# Shaping a minibinder against a Sel1 repeat protein

Our target is a Sel1 repeat family protein from Cyanophyceae, possibly a single domain of it. The site spans several helices and loops, where aromatic and aliphatic side chains lie among charged ones.

Here is the target: MPNLAEGIAAFQAGDYTTAVKILKPIADCGEAEAQCIIANTYHLGLGLERNILEAVKWYKKAAEQGYGLASNNLAGIFLFGDDGIEVDRAEAKKWYKKARQGFLHTPSETYLESRFLPSSLE

And here is our starting binder, 85 residues long: MSIDFDKMNAEELQEAFEEIMESLREIIPKLDEKSAKEIKKLIQEIKEKVEEAGDLVGIMTAIYILKDLDKAKKLGEKLLEKQEQ

Structure prediction before any mutation:
């Protein structure tokens, strides 16, 4: 029977259809990491149709459990805007603050924490 | 020529960033003053959003940054193309 680790491995291998099949029931049961990964799949259209409102829903569920990566990704949506979500810098600031208070690390996902700073934007 | 940033890993995103910035550094000096100011304004707006994100720029936010930078690059290319006609 597939478990969280198998779903994460499928996601990392780029087998997004399999990852969604394994992780969606686990996310439905409240597992925060699975919820964040399901949000990522909706956010980027990986293995399913891109849907920003669904991504926000799943990110919020994980973020309310203190999963800091979900708060961070949710903040980015409000900072830049996307389909059905207008730019809202106050909302973005709220979620960035929560991300700093939550857990930013996930052992199962590559994460570019504070390293992508385009200092040469001049 | 759309680039699918949504499917890039962190290393690919960093490489894409460096390529886009190199292109912009080559394009901007070739533009007339009005066009160069327009492109620089777009880049400044992106820089302000990066500053708001602070130390928490992750992969998803990096994708948004790259999409906006790519739009600025493509506009710069179009403006340069018109200028050289």
């Amino acid at each position: 029977m597939p478990n969280l680790a198998e779903g994460i491995a499928a996601f990392q291998a780029g087998d997004y259809t399999t990852a969604v099949k394994i992780l969606k029931p686990i996310a439905d049961c409240g597992e925060a990491e699975a919820q964040c990964i399901i949000a990522n799949t909706y956010h980027l259209g990986l293995g399913l149709e891109r849907n920003i409102l669904e991504a926000v829903k799943w990110y919020k569920k994980a973020a309310e459990q203190g999963y800091g990566l979900a708060s961070n990704n949710l903040a980015g949506i409000f900072l830049f805007g996307d389909d059905g979500i207008e730019v809202d810098r106050a909302e973005a600031k709220k979620w960035y603050k929560k991300a700093r208070q939550g857990f930013l690390h996930t052992p199962s996902e590559t994460y570019l924490e504070s390293r992508f700073l385009p200092s040469s934007l001049e | 020529m759309s680039i699918d940033f949504d499917k890039m890993n962190a290393e690919e995103l960093q490489e894409a960033f460096e390529e886009i910035m190199e292109s912009l550094r080559e394009i901007i000096p070739k533009l007339d003053e009005k066009s160069a100011k327009e492109i620089k304004k777009l880049i400044q707006e992106i820089k302000e959003k990066v500053e708001e994100a602070g130390d928490l720029v992750g992969i998803m936010t990096a994708i948004y940054i790259l999409k906006d930078l790519d739009k600025a690059k493509k506009l710069g290319e179009k403006l340069l193309e018109k200028q050289e006609q």

Every structure and effect we discuss is computed, with outcomes judged at the predicted interface rather than measured. Each round mutates the parent, the best design so far. Mutated residues are always the binder's, and the partners they touch are the target's.

## Round 1: D6->E + K49->L

We begin with loop residue D6, against target L44, and K49 in helix 2, against L79, F80 and the similarly charged R89. Predicted affinity falls. E6 keeps its contact, while L49 keeps L79 and F80 but leaves R89. Removing that repulsion apparently isn't enough.

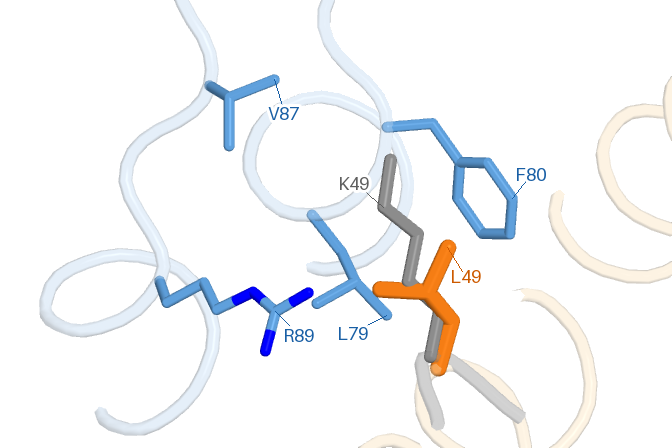
K49->L near target L79, F80 and R89, with the old side chain gray, the new one orange and target residues blue. Each close-up shows one of several predicted models, with close polar atoms joined by dashes; the description keeps to bonds found in a majority of the models.

## Round 2: A10->L + S23->D

Both sit in helix 1, where A10 grazes target L112 and S23 has no lasting partner. The pair is computed to be favorable and becomes the parent. L10 rests on S114, R115 and F116, and binder D55 gains a salt bridge to R100. D23 makes no steady contact, so leucine's reach is the likelier explanation.

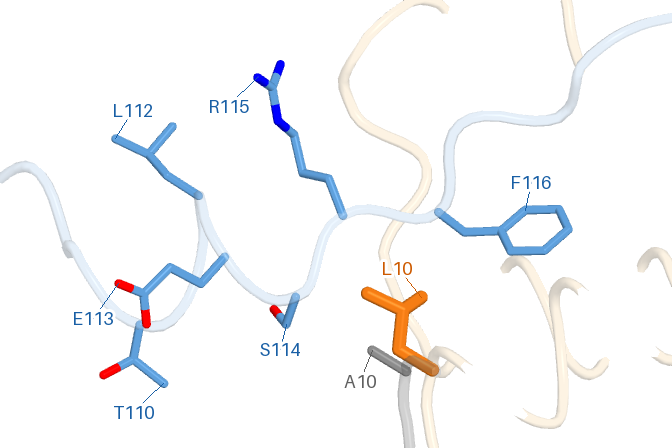
A10->L beside target L112, S114, R115 and F116.

## Round 3: E52->I

In helix 2, E52 forms a salt bridge with target R89 and touches K93. Predicted affinity rises, and we keep the mutation. Isoleucine nestles against L79, R89, K93 and Y96. Arginine and lysine have long hydrocarbon stems, and packing there probably outweighs the lost bridge.

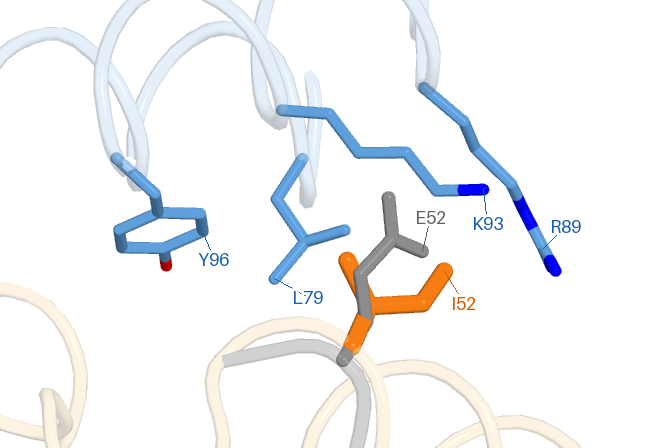
E52->I among target L79, R89, K93 and Y96.

## Round 4: L13->R + L56->R

L13 in helix 1 brushes target F116. Loop residue L56 lies against Y96, R100 and F103, its backbone hydrogen-bonded to N72. The predicted effect is strongly negative. Neither arginine finds a firm contact, and binder D55 loses its bridge. A positive charge beside R100 is plausibly a poor substitute for leucine's packing.

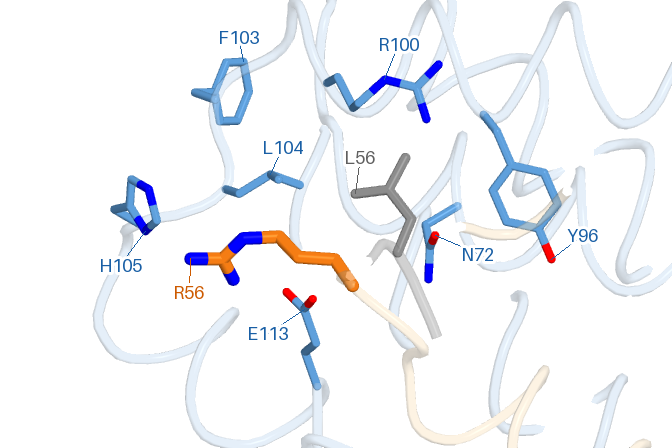
L56->R near target N72, Y96, R100 and F103.

## Round 5: M21->S + I65->M

M21 in helix 1 meets target L121, and I65 in helix 3 meets F80. Predicted binding is sharply reduced. The variant cannot be placed reliably on the target, so we have no new contacts to explain why.

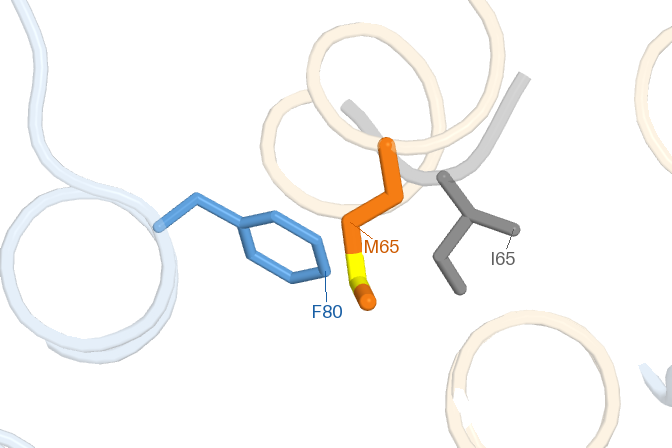
I65->M beside target F80, with the variant overlaid on the parent's pose.

## Round 6: I52->E + T61->Q

Binder I52 contacts target L79, R89, K93 and Y96, while T61 in helix 3 skims N72, G76, F80 and Y96. Predicted binding is essentially unchanged, and the parent stays. E52 trades packing for the R89 bridge, and Q61 hydrogen-bonds to Y96 and the N72 backbone. Those bonds may offset the loss of isoleucine.

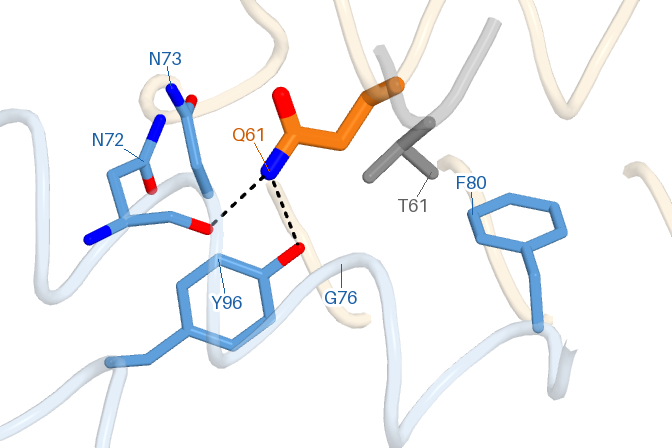
T61->Q among target N72, G76, F80 and Y96.

## Round 7: K47->H + Y64->S

K47 in helix 2 touches target L121. Y64 in helix 3 hydrogen-bonds to H43 and D82 and lies against G76, I77 and F80. This pair is computed to be unfavorable. H47 moves to L117 and the P118 backbone, while S64 retains only F80. Serine is probably too short to replace tyrosine.

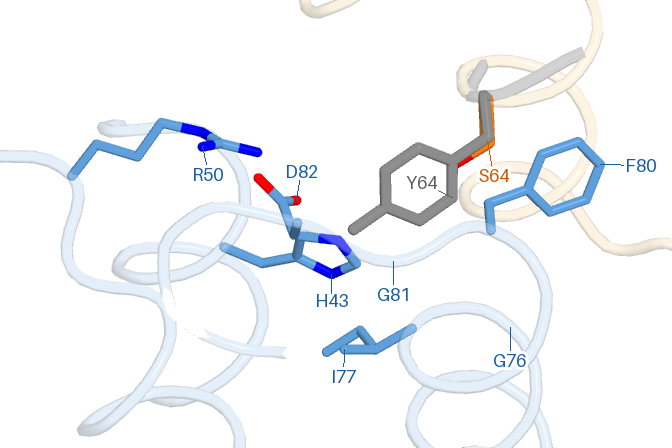
Y64->S near target H43, I77, F80 and D82.

## Round 8: F17->L + M60->T

F17 in helix 1 covers target F116, P118, S120 and L121; M60 in helix 3 meets N40, H43, L44 and N73. Predicted affinity holds about level, so we keep the parent. L17 retains only F116, and T60 loses N40 but hydrogen-bonds to N73. That bond, with a new backbone link from binder V57 to L112, may compensate for lost packing.

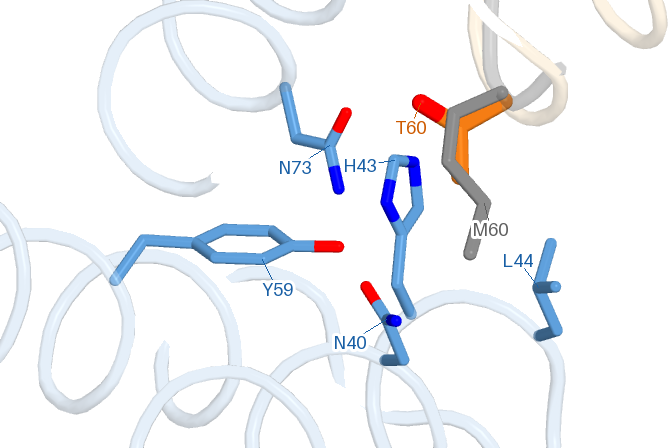
M60->T among target N40, H43, L44 and N73.

## Round 9: M21->I + L56->E

We return to M21, on target L121, and L56, on Y96, R100 and F103. Here predicted affinity falls. I21 keeps L121, but E56 contacts only Y111 and the binder shifts. Since neither charge at 56 preserves the contacts, this patch may prefer a nonpolar partner.

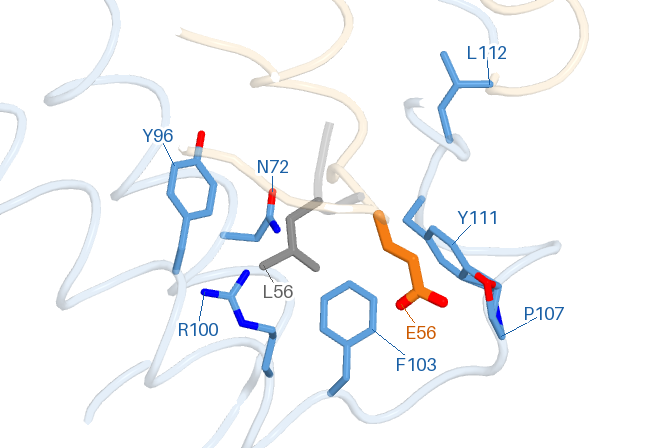
L56->E near target Y96, R100, F103 and Y111.

## Round 10: A53->G + I63->K

A53 in helix 2 leans on target Y96, and I63 in helix 3 on L44. The predicted effect is positive, and both mutations carry forward. G53 only grazes Y96 and R100, K63 still meets L44, and binder D55 gains a backbone hydrogen bond to Y111. Glycine may let the nearby loop settle, though we cannot separate the two mutations.

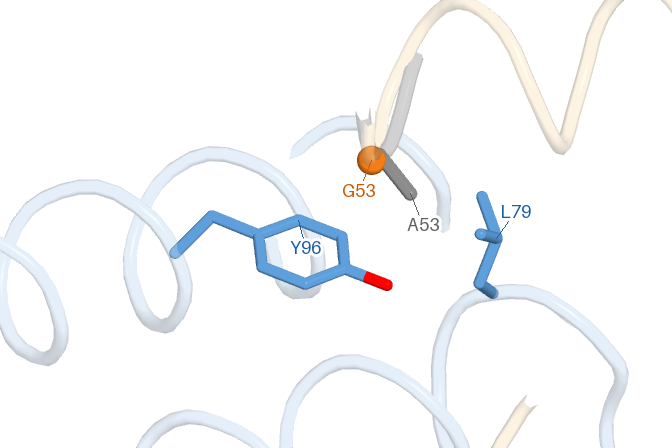
A53->G beside target L79 and Y96.

## Round 11: G53->S + Y64->S

G53 lightly touches target Y96 and R100, while Y64 links H43 and D82 and rests on F80. Predicted affinity falls steeply. S53 reaches Y96, S64 keeps only F80, and the binder repositions, its L10 leaving R115 and F116. As in round 7, losing tyrosine's network is a likely contributor.

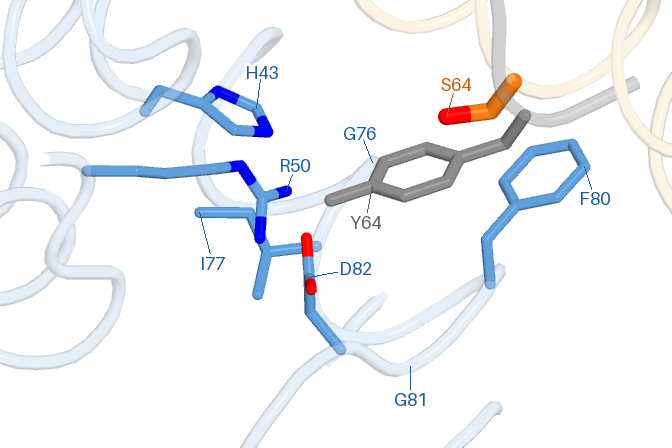
Y64->S alongside target H43, G76, F80 and D82.

## Round 12: D6->K + L56->H

In this parent, D6 touches target L44 and bridges to R50, while L56 contacts Y96, R100, F103 and Y111. Predicted binding is reduced. K6 gains L46 but loses the bridge, H56 keeps only R100 and the N72 bond, and the pose moves. Either loss could be responsible.

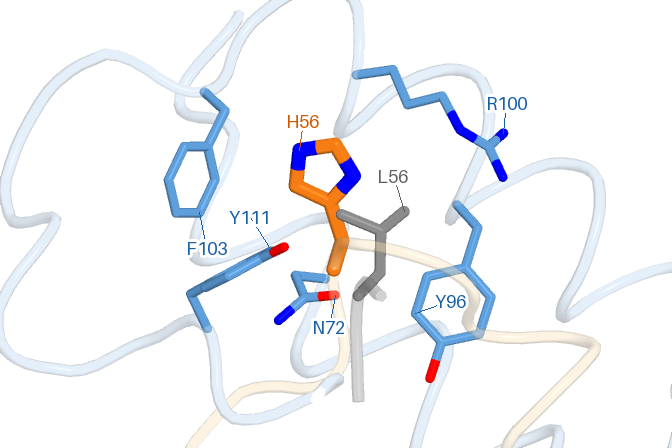
L56->H among target N72, Y96, R100, F103 and Y111.

## Round 13: I59->P + Y64->E

In helix 3, I59 shares a backbone hydrogen bond with target S114, and Y64 bonds to H43 and D82. The combination is computed to be highly unfavorable. Proline, which has no amide hydrogen, loses the S114 bond. E64 packs only against F80 and puts negative charge near D82. Both changes plausibly hurt.

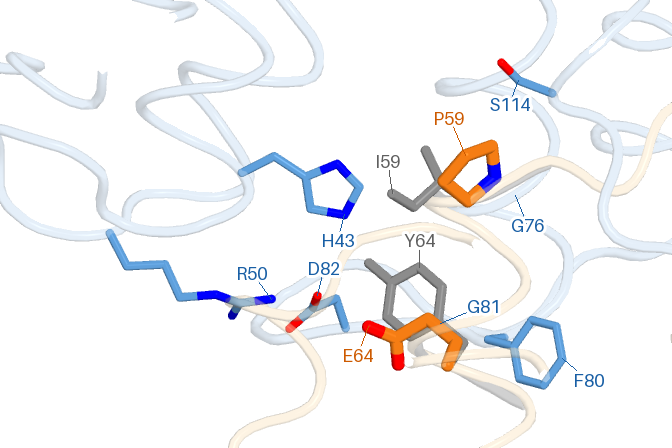
Y64->E + I59->P near target H43, F80, D82 and S114.

## Round 14: F17->Y + L56->W

F17 rests on target F116, P118 and L121, and L56 occupies the patch around Y96 and F103. The predicted effect is negative. Y17 keeps F116 and bonds to the L117 backbone, while W56 gains A99 and H105 but loses F103 and Y111. The binder shifts, perhaps to accommodate the extra bulk.

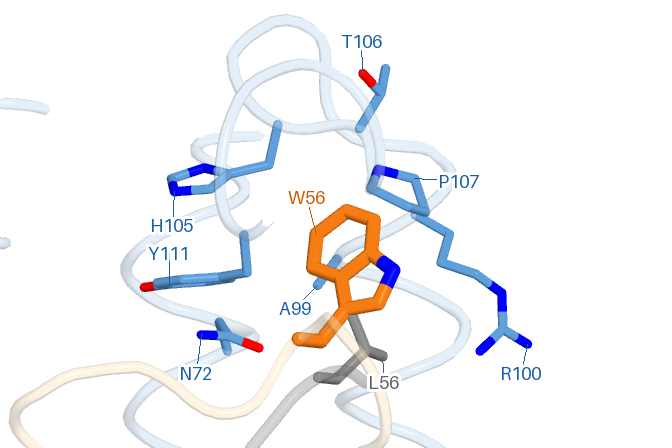
L56->W near target N72, A99, R100, H105 and Y111.

## Round 15: L56->M + Y64->M

Again we have L56 among the target's aromatic rings, and Y64 bonded to H43 and D82. Predicted binding is greatly reduced. M56 preserves leucine's contacts, whereas M64 keeps G76, I77 and F80 but loses the hydrogen bonds. This suggests that hydrophobic packing alone is insufficient at 64.

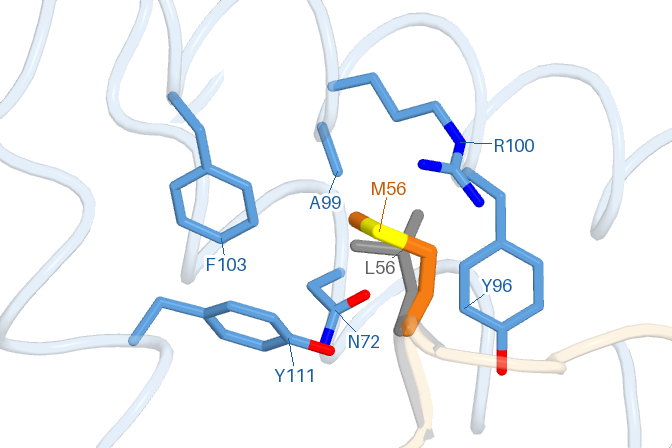
L56->M among target Y96, A99, R100, F103 and Y111.

## Round 16: K49->E + D55->I

K49 lies on target L79 and F80. Loop residue D55 bridges to R100 and bonds through its backbone to Y111. Predicted affinity falls sharply. E49 adds a bridge to R89, but I55 merely brushes E113, and binder V57 loses its backbone bond to F116. Loosening this loop probably costs more than the new bridge returns.

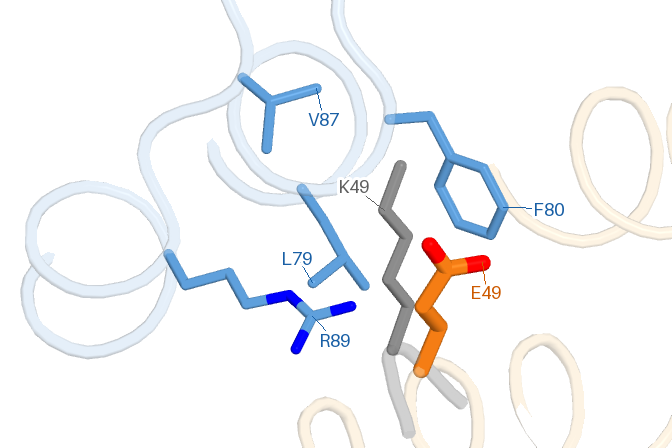
K49->E beside target L79, F80, V87 and R89.

## What this target wants

The best design comes from round 10 and carries A10->L + S23->D + E52->I + A53->G + I63->K. Its predicted binding is greatly improved over the start, and its interface is modelled with confidence.

Here is its sequence: MSIDFDKMNLEELQEAFEEIMEDLREIIPKLDEKSAKEIKKLIQEIKEKVEIGGDLVGIMTAKYILKDLDKAKKLGEKLLEKQEQ

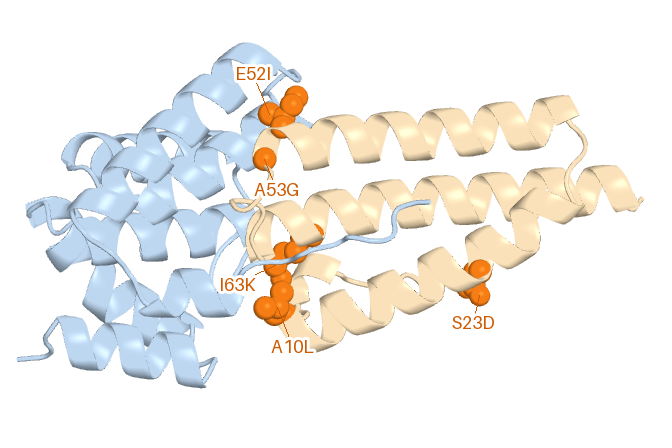
The final complex, with the target pale blue, the binder pale orange and side chains that differ from the start as orange spheres.

Most mutations come in pairs, so our lessons about single positions are largely inferences. The predictions favor tyrosine at binder position 64, combining ring packing with hydrogen bonds to target H43 and D82. They favor leucine at 56 against Y96, F103 and Y111, and aspartate at 55 facing R100. They also favor isoleucine at 52 beside L79 and Y96, and leucine at 10 against F116.

As for what to avoid, designs fare worse in the predictions when they replace binder Y64, put charged or aromatic side chains at 56, or break the backbone bonds from binder V57 and I59 to target F116 and S114.